# Mutating a minibinder against an Archaeoglobales JAB domain protein

The target is a JAB domain-containing protein from Archaeoglobales.

Target sequence: MTSNFCVVLPEEIVEDMWRTHVSAKDFDRELGFALCDVNGKILRGSICEGDECRIPGEKIEFCLVGKTIGFFHSHIDSEPVPSLQDLEYGYSTGIRFECIAGLGDWDEEIVCYDLSVAKDELERIDKILDEIENIRDKYGIRSPMDILSMGFERYLKYKEEVEPLEHELDRVYERALEKLIAEGSCEI

Starting minibinder: RRLTPEEIPQALRIIDDALAAFLAELEAARGDREAVRQVKRSAKWRYPDARDLARLVRDDLRQ

In silico complex, binder last:
Amino acid sequence: MTSNFCVVLPEEIVEDMWRTHVSAKDFDRELGFALCDVNGKILRGSICEGDECRIPGEKIEFCLVGKTIGFFHSHIDSEPVPSLQDLEYGYSTGIRFECIAGLGDWDEEIVCYDLSVAKDELERIDKILDEIENIRDKYGIRSPMDILSMGFERYLKYKEEVEPLEHELDRVYERALEKLIAEGSCEI
Amino acid sequence: RRLTPEEIPQALRIIDDALAAFLAELEAARGDREAVRQVKRSAKWRYPDARDLARLVRDDLRQ
Repeated sequence: MTSNFCVVLPEEIVEDMWRTHVSAKDFDRELGFALCDVNGKILRGSICEGDECRIPGEKIEFCLVGKTIGFFHSHIDSEPVPSLQDLEYGYSTGIRFECIAGLGDWDEEIVCYDLSVAKDELERIDKILDEIENIRDKYGIRSPMDILSMGFERYLKYKEEVEPLEHELDRVYERALEKLIAEGSCEI
Repeated sequence: RRLTPEEIPQALRIIDDALAAFLAELEAARGDREAVRQVKRSAKWRYPDARDLARLVRDDLRQ
């Protein structure tokens, strides 16, 4: 059952979420903002775009005061379900709630997820991503151009090493989403 | 930067392999709506190298 986070969101924040989603679709830009807890009162941070929303060391800039407890962002042409990157961002920054606007089965929806219900899965995702990054470092892959310069035989050896981790990551991600959708979500 | 004549075939091969793998997963999930959803969700993270290379090829063609 959900944490009732959707019930405690102020109407003006919900209105800001919808306006931000409309703007994101109109301008074809991924937009979002932090959710801030100031002594039990929920406020929002400034609207951010793309990678600006995902710079870990700057989440305090999105909340002038208080504690960053969550993040809202818009999925322009996809469902309101967290991507792998959304989950990794939430885990690495320590936020509890992810709210996502997107295209549901019938209409645009905003769905909030309590990341704490999939804490073990998020931790495992983070560790697998670290292992994949270590393998990429071993093969000298820092940009797409490094993949081209290594030659196809060496690329295949790299893929052989990462493929089991990629399959595990896929299974853990699927399991995380199952938990979040079934046990940790609420619709606004 | 521009891709060399040697780099282009390798990029295309990596892209083609990724596309073939993705299409094979979709075909395996055919008829199971939730399985298809999961294949699509996984695809967003699973092929970053092929996606990056496709972007590089596209940009090279636009020069």

All structures and binding effects here are predicted by computation rather than measured at the bench.

## Candidate 1: K44S

The binder's Lys44, in helix 2, only grazes target Ser78. Shortening it to serine is predicted to leave binding about the same. Ser44 finds no steady partner, suggesting that this position contributes little. The starting sequence remains the working design.

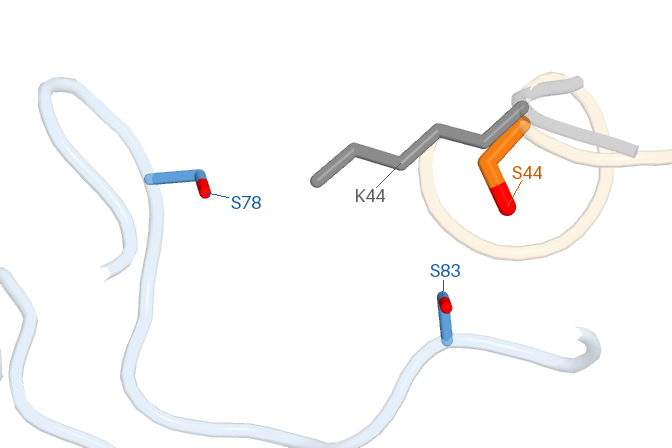
K44S near target Ser78 and Ser83, with the old side chain gray, the new one orange and target residues blue. In every panel, a dashed line is a polar contact in that particular model; only those that persist from model to model count as bonds in the text.

## Candidate 2: L3W

Leu3, in the binder's opening loop, rests against target Met145. With tryptophan there, the modelled hold is looser. Trp3 contacts target Leu148 instead, perhaps because its broad ring fits poorly beside Met145. Leu3 stays.

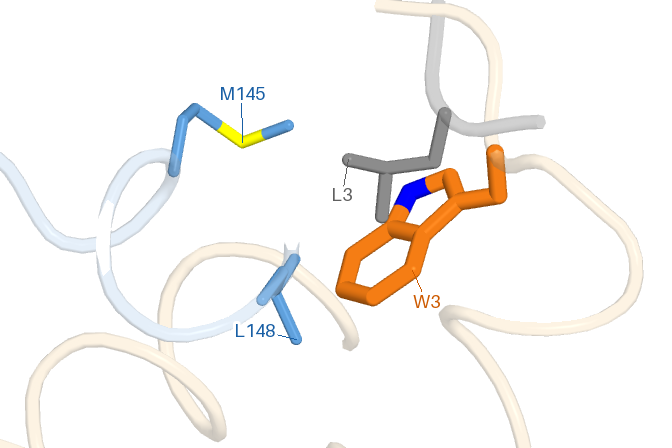
L3W beside target Met145 and Leu148.

## Candidate 3: W45Y

Trp45 in binder helix 2 lies against target Leu84, Glu166, Leu169, Asp170 and Tyr173. Against the working design, W45Y ranks higher for predicted binding. Tyr45 keeps the Leu84, Leu169 and Tyr173 contacts and hydrogen-bonds to Asp170, while binder Ser42 loses its bond to that residue. A ring tipped with a hydroxyl seems to suit this hydrophobic patch with its acidic edge. W45Y is carried forward.

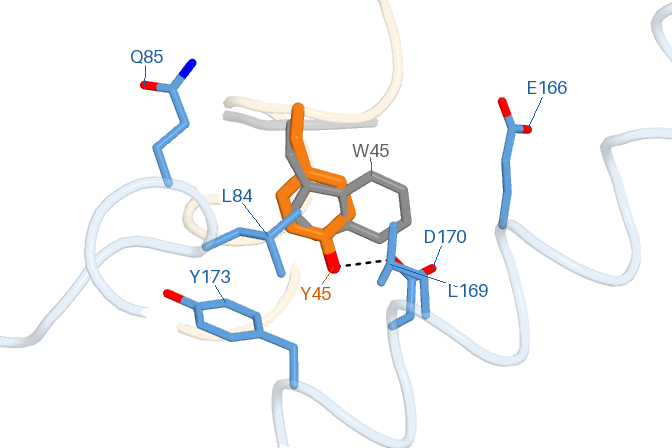
W45Y among target Leu84, Leu169, Asp170 and Tyr173.

## Candidate 4: L3K and R46D

Binder Leu3 touches target Met145, and the binder's loop residue Arg46 forms salt bridges with target Glu166 and Asp170. Incorporating both mutations is expected to reduce affinity sharply. No reliable binding pose emerges, so new contacts cannot be read. Repulsion between acids and a charge at a hydrophobic site are both plausible causes. Neither mutation is kept.

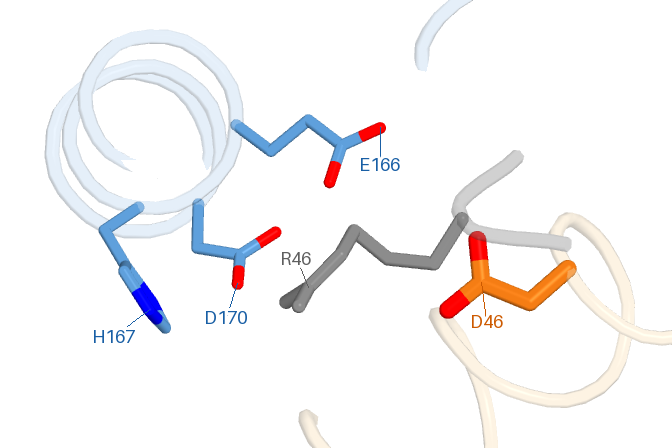
R46D, laid onto the earlier design's pose, near target Glu166, His167 and Asp170.

## Candidate 5: Q38K and S42R

In binder helix 2, Gln38 contacts target Glu174 and Ser42 just brushes target Asp170. With the working design as baseline, the pair raises predicted affinity. Lys38 still meets Glu174 and Arg42 settles against Asp170, although binder Arg46 loses target Glu166. Extra positive charge probably complements this acidic stretch, but neither mutation can be credited alone. Both are carried forward.

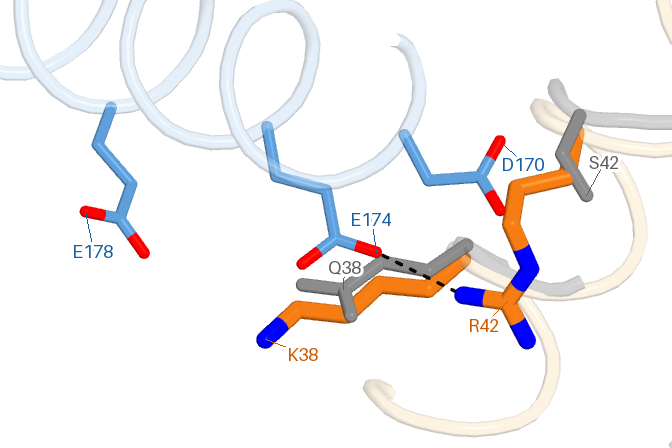
Q38K and S42R near target Asp170, Glu174 and Glu178.

## Candidate 6: Q10I and K44S

Gln10 in binder helix 1 touches target Leu148 and Gly151 and hydrogen-bonds to the Leu148 backbone; binder Lys44 skims target Ser78. The predicted call is enhanced binding. Ile10 nestles against target Leu148 and Phe152, Ser44 makes only glancing contacts, and binder Asp49 gains a hydrogen bond to target Tyr155. Since K44S alone was neutral earlier, hydrophobic packing by Ile10 is the likelier cause. Both join the working design.

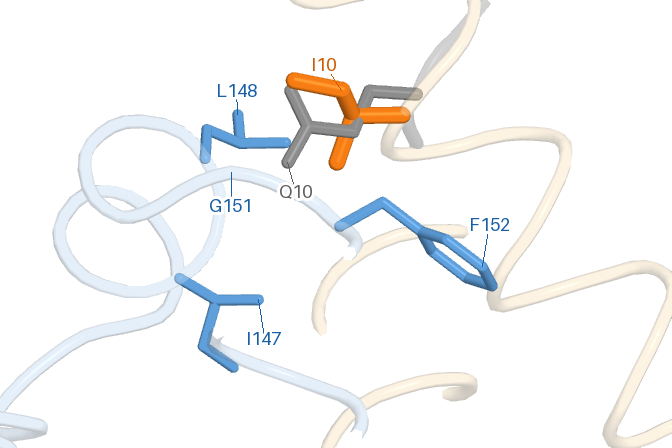
Q10I beside target Leu148, Gly151 and Phe152.

## Candidate 7: I14F and Y45W

Ile14 in binder helix 1 contacts target Phe152 and Tyr155, while binder Tyr45 occupies its hydrophobic patch and bonds to target Asp170. Together, the mutations loosen the computed hold. Phe14 adds target Ile147, and Trp45 regains target Glu166 but lacks the hydrogen bond. The earlier comparison at position 45 suggests that tryptophan bears some of the cost. The pair is dropped.

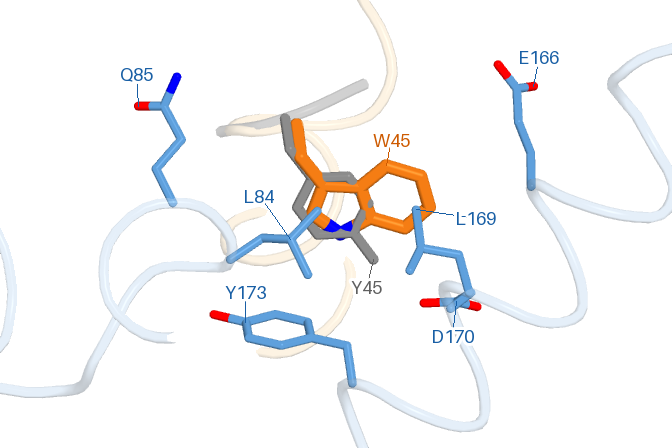
Y45W among target Leu84, Glu166, Leu169, Asp170 and Tyr173.

## Candidate 8: R37K and K38Q

In binder helix 2, Arg37 forms a salt bridge with target Asp105, and Lys38 now scarcely reaches target Glu174. This candidate ranks about level with the working design for predicted binding. Lys37 preserves the bridge and Gln38 contacts Glu174, though binder Arg42 loses a bridge to that glutamate. Either positive residue may serve at 37, and charge at 38 looks dispensable. The working design is unchanged.

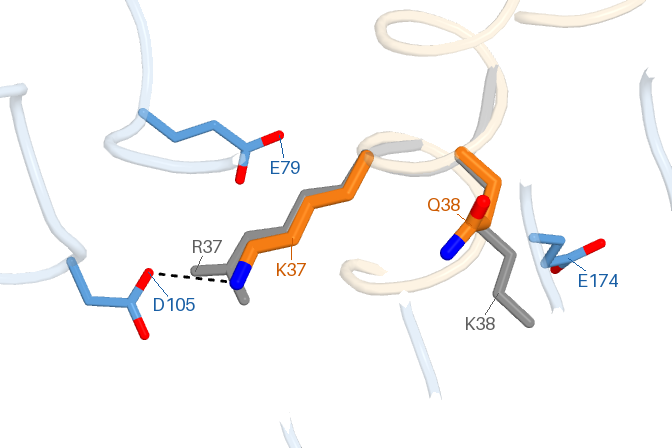
R37K and K38Q near target Glu79, Asp105 and Glu174.

## Candidate 9: I10A and R46K

Binder Ile10 sits against target Leu148 and Phe152, and binder Arg46 pairs with target Asp170. Incorporating these mutations is expected to reduce affinity. Lys46 keeps the salt bridge, but Ala10 hardly reaches Leu148, and binder Ile14 and Asp49 lose target Phe152 and Tyr155, respectively. Lost hydrophobic bulk is a plausible cause, though it is not isolated. Neither is kept.

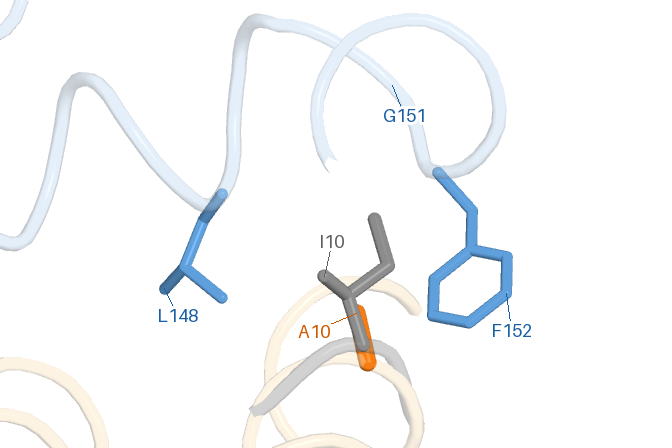
I10A beside target Leu148, Gly151 and Phe152.

## Candidate 10: A11V and R41Y

Ala11 in binder helix 1 grazes target Leu148; Arg41 in helix 2 bridges to target Glu79 and touches Leu177. Relative to the working design, the pair greatly lowers predicted affinity. Val11 meets Leu148, and Tyr41 contacts target Val81, Tyr173 and Leu177 without the salt bridge. Binder Leu3 and Ile10 lose their packing, so crowding near helix 1 may matter as well as lost charge. Both are discarded.

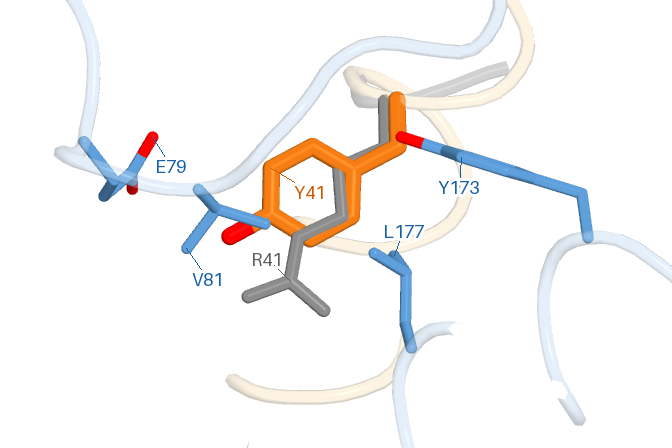
R41Y among target Glu79, Val81, Tyr173 and Leu177.

## Candidate 11: I14F

Binder Ile14, which touches target Phe152 and Tyr155, now changes alone. The prediction is reduced binding. Phe14 keeps both partners and adds target Ile147, so the contacts do not explain the loss. Ile14 stays.

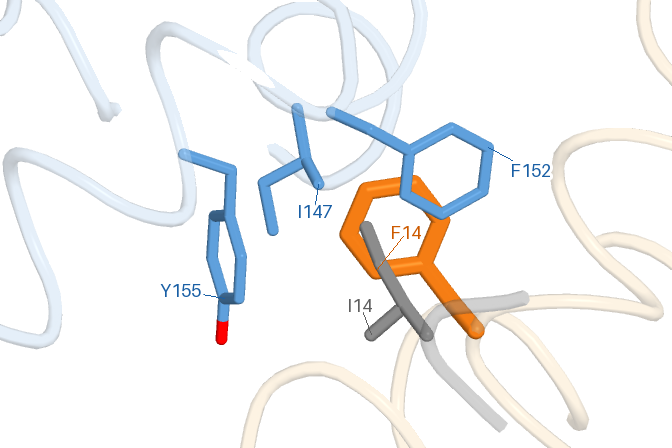
I14F beside target Ile147, Phe152 and Tyr155.

## Candidate 12: R46H and D49W

Binder Arg46 pairs with target Asp170. Asp49, in binder helix 3, bridges to target Arg136, hydrogen-bonds to Tyr155 and touches Ile147. With both replaced, the modelled hold is far looser. His46 hydrogen-bonds to target Asp170 and, through a backbone contact, Lys159. Trp49 spreads across target Arg136, Ile141, Pro144, Ile147 and Tyr158. Both salt bridges vanish, and broader packing apparently cannot compensate. Neither is kept.

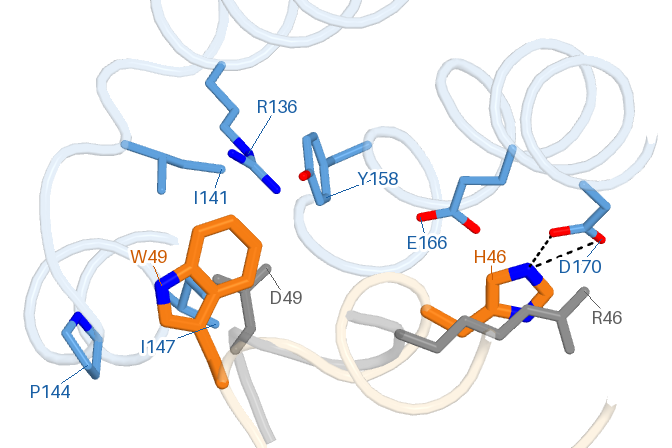
D49W and R46H near target Arg136, Pro144, Ile147, Tyr158 and Asp170.

## Candidate 13: K38H and D49Y

Binder Lys38 brushes target Glu174, while binder Asp49 has polar links to target Arg136 and Tyr155. This candidate ranks far below the working design for predicted binding. His38 contacts Glu174, but Tyr49 retains only target Ile147. As with tryptophan at 49, binder Ile10 loses target Phe152 and binder Leu56 loses target Pro144. The pattern suggests that a small acid suits position 49, although neither replacement is tested alone. Both mutations are dropped.

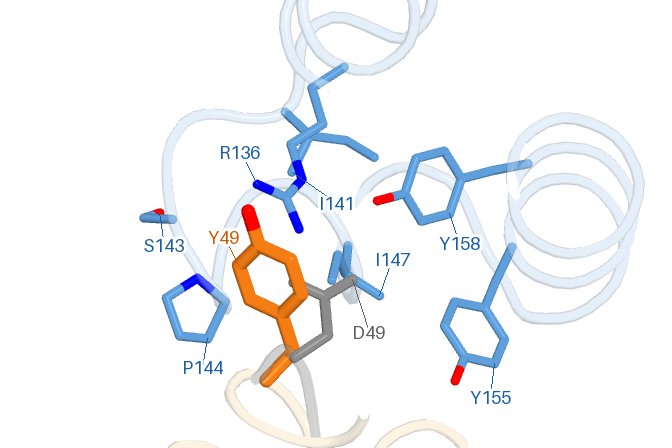
D49Y among target Arg136, Pro144, Ile147 and Tyr155.

## Candidate 14: R13I and L56F

Arg13 in binder helix 1 leans on target Phe152, and Leu56 in helix 3 on target Pro144 and Met145. Making both mutations is expected to reduce affinity. Ile13 keeps Phe152, but binder Ile10 and Ile14 lose it, and Phe56 holds only Met145. The new shapes may disturb their neighbors' packing. Neither is adopted.

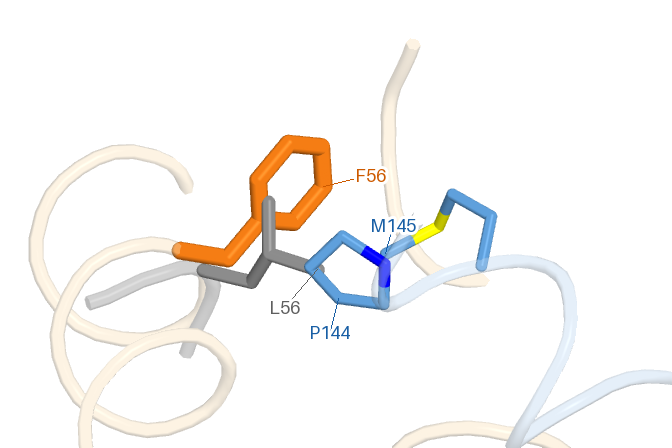
L56F beside target Pro144 and Met145.

## Candidate 15: R37K and Y45L

Binder Arg37 pairs with target Asp105, and binder Tyr45 hydrogen-bonds to target Asp170 from its hydrophobic patch. Compared with the working design, the pair lowers predicted affinity. Lys37 keeps its bridge, while Leu45 retains target Leu84, Leu169 and Tyr173 without the hydrogen bond. R37K appeared in a neutral pair earlier, making Y45L the likelier cause. Both are set aside.

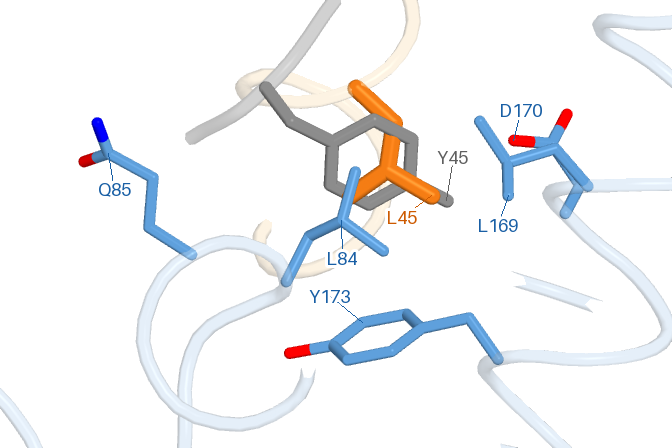
Y45L among target Leu84, Leu169, Asp170 and Tyr173.

## Candidate 16: A11M and R41K

Binder Ala11 lies at the edge of target Leu148, and binder Arg41 engages target Glu79 and Leu177. The predicted call is much weaker binding. Met11 presses on Leu148; Lys41 keeps the Glu79 bridge but trades Leu177 for target Val81 and Tyr173. Binder Arg37 switches from target Asp105 to Glu79. Charge is preserved, so bulk at 11 or the loss of arginine's shape at 41 may be responsible. Neither is kept.

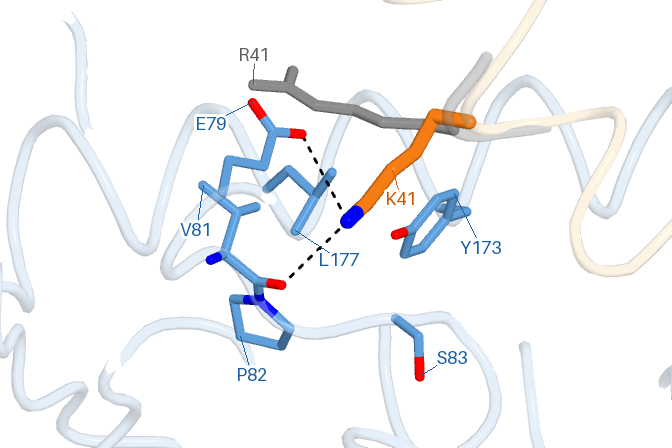
R41K among target Glu79, Val81, Tyr173 and Leu177.

## Candidate 17: L3K and Y45F

Binder Leu3 contacts target Met145, and the hydroxyl of binder Tyr45 bonds to target Asp170. With both mutations, the computed hold is much looser. Lys3 has no stable partner, and Phe45 keeps the hydrophobic contacts but cannot make the hydrogen bond. Either loss could contribute, and the pair is discarded.

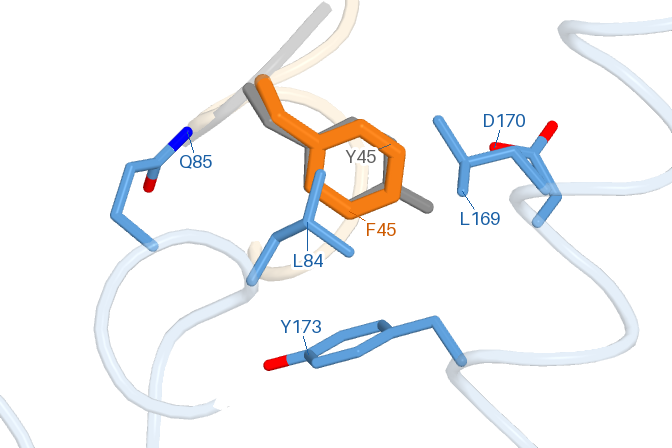
Y45F among target Leu84, Leu169, Asp170 and Tyr173.

## The final design

Candidate 6 is the best overall, carrying Q10I, Q38K, S42R, K44S and W45Y. Its predicted binding is far better than that of the starting design, and its interface is modelled with confidence.

Final sequence: RRLTPEEIPIALRIIDDALAAFLAELEAARGDREAVRKVKRRASYRYPDARDLARLVRDDLRQ

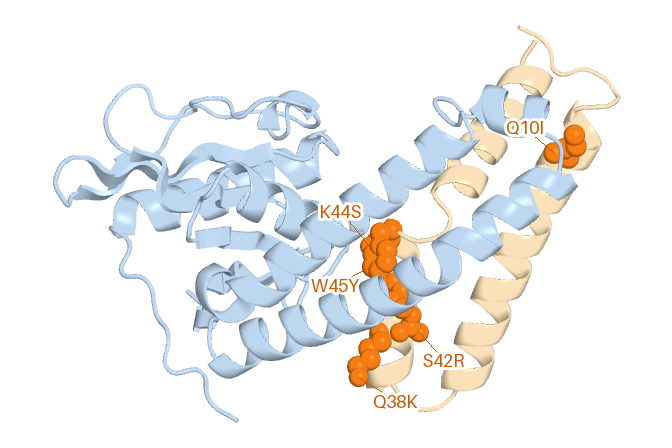
The final complex, with the target pale blue, the binder pale orange and side chains that differ from the start as orange spheres.

## What this target wants from a binder

Against the target's hydrophobic stretch from Pro144 to Tyr155, the predictions favor branched aliphatic side chains: binder Leu3, Ile10, Ile14 and Leu56, alongside the untested Leu53. At its edge they favor a small acid, binder Asp49, reaching target Arg136 and Tyr155.

At binder position 45 they favor tyrosine, which both covers target Leu84, Leu169 and Tyr173 and hydrogen-bonds to Asp170. Around it they favor positive charge, with binder Arg37, Arg41, Arg42 and Arg46 pairing with target Asp105, Glu79, Glu174 and Asp170, respectively. Binder positions 38 and 44 appear more forgiving.

The predictions disfavor tryptophan at binder positions 3 and 45 and phenylalanine at 14. Less certainly, because these mutations come only in pairs, they also disfavor lysine at 3, alanine at 10, bulk at 11, replacing Arg41, removing the positive charge at 46, and aromatic rings at 49 or 56. A side chain that touches more of this target often gives weaker predicted binding, so fit and polar partners seem the better guides.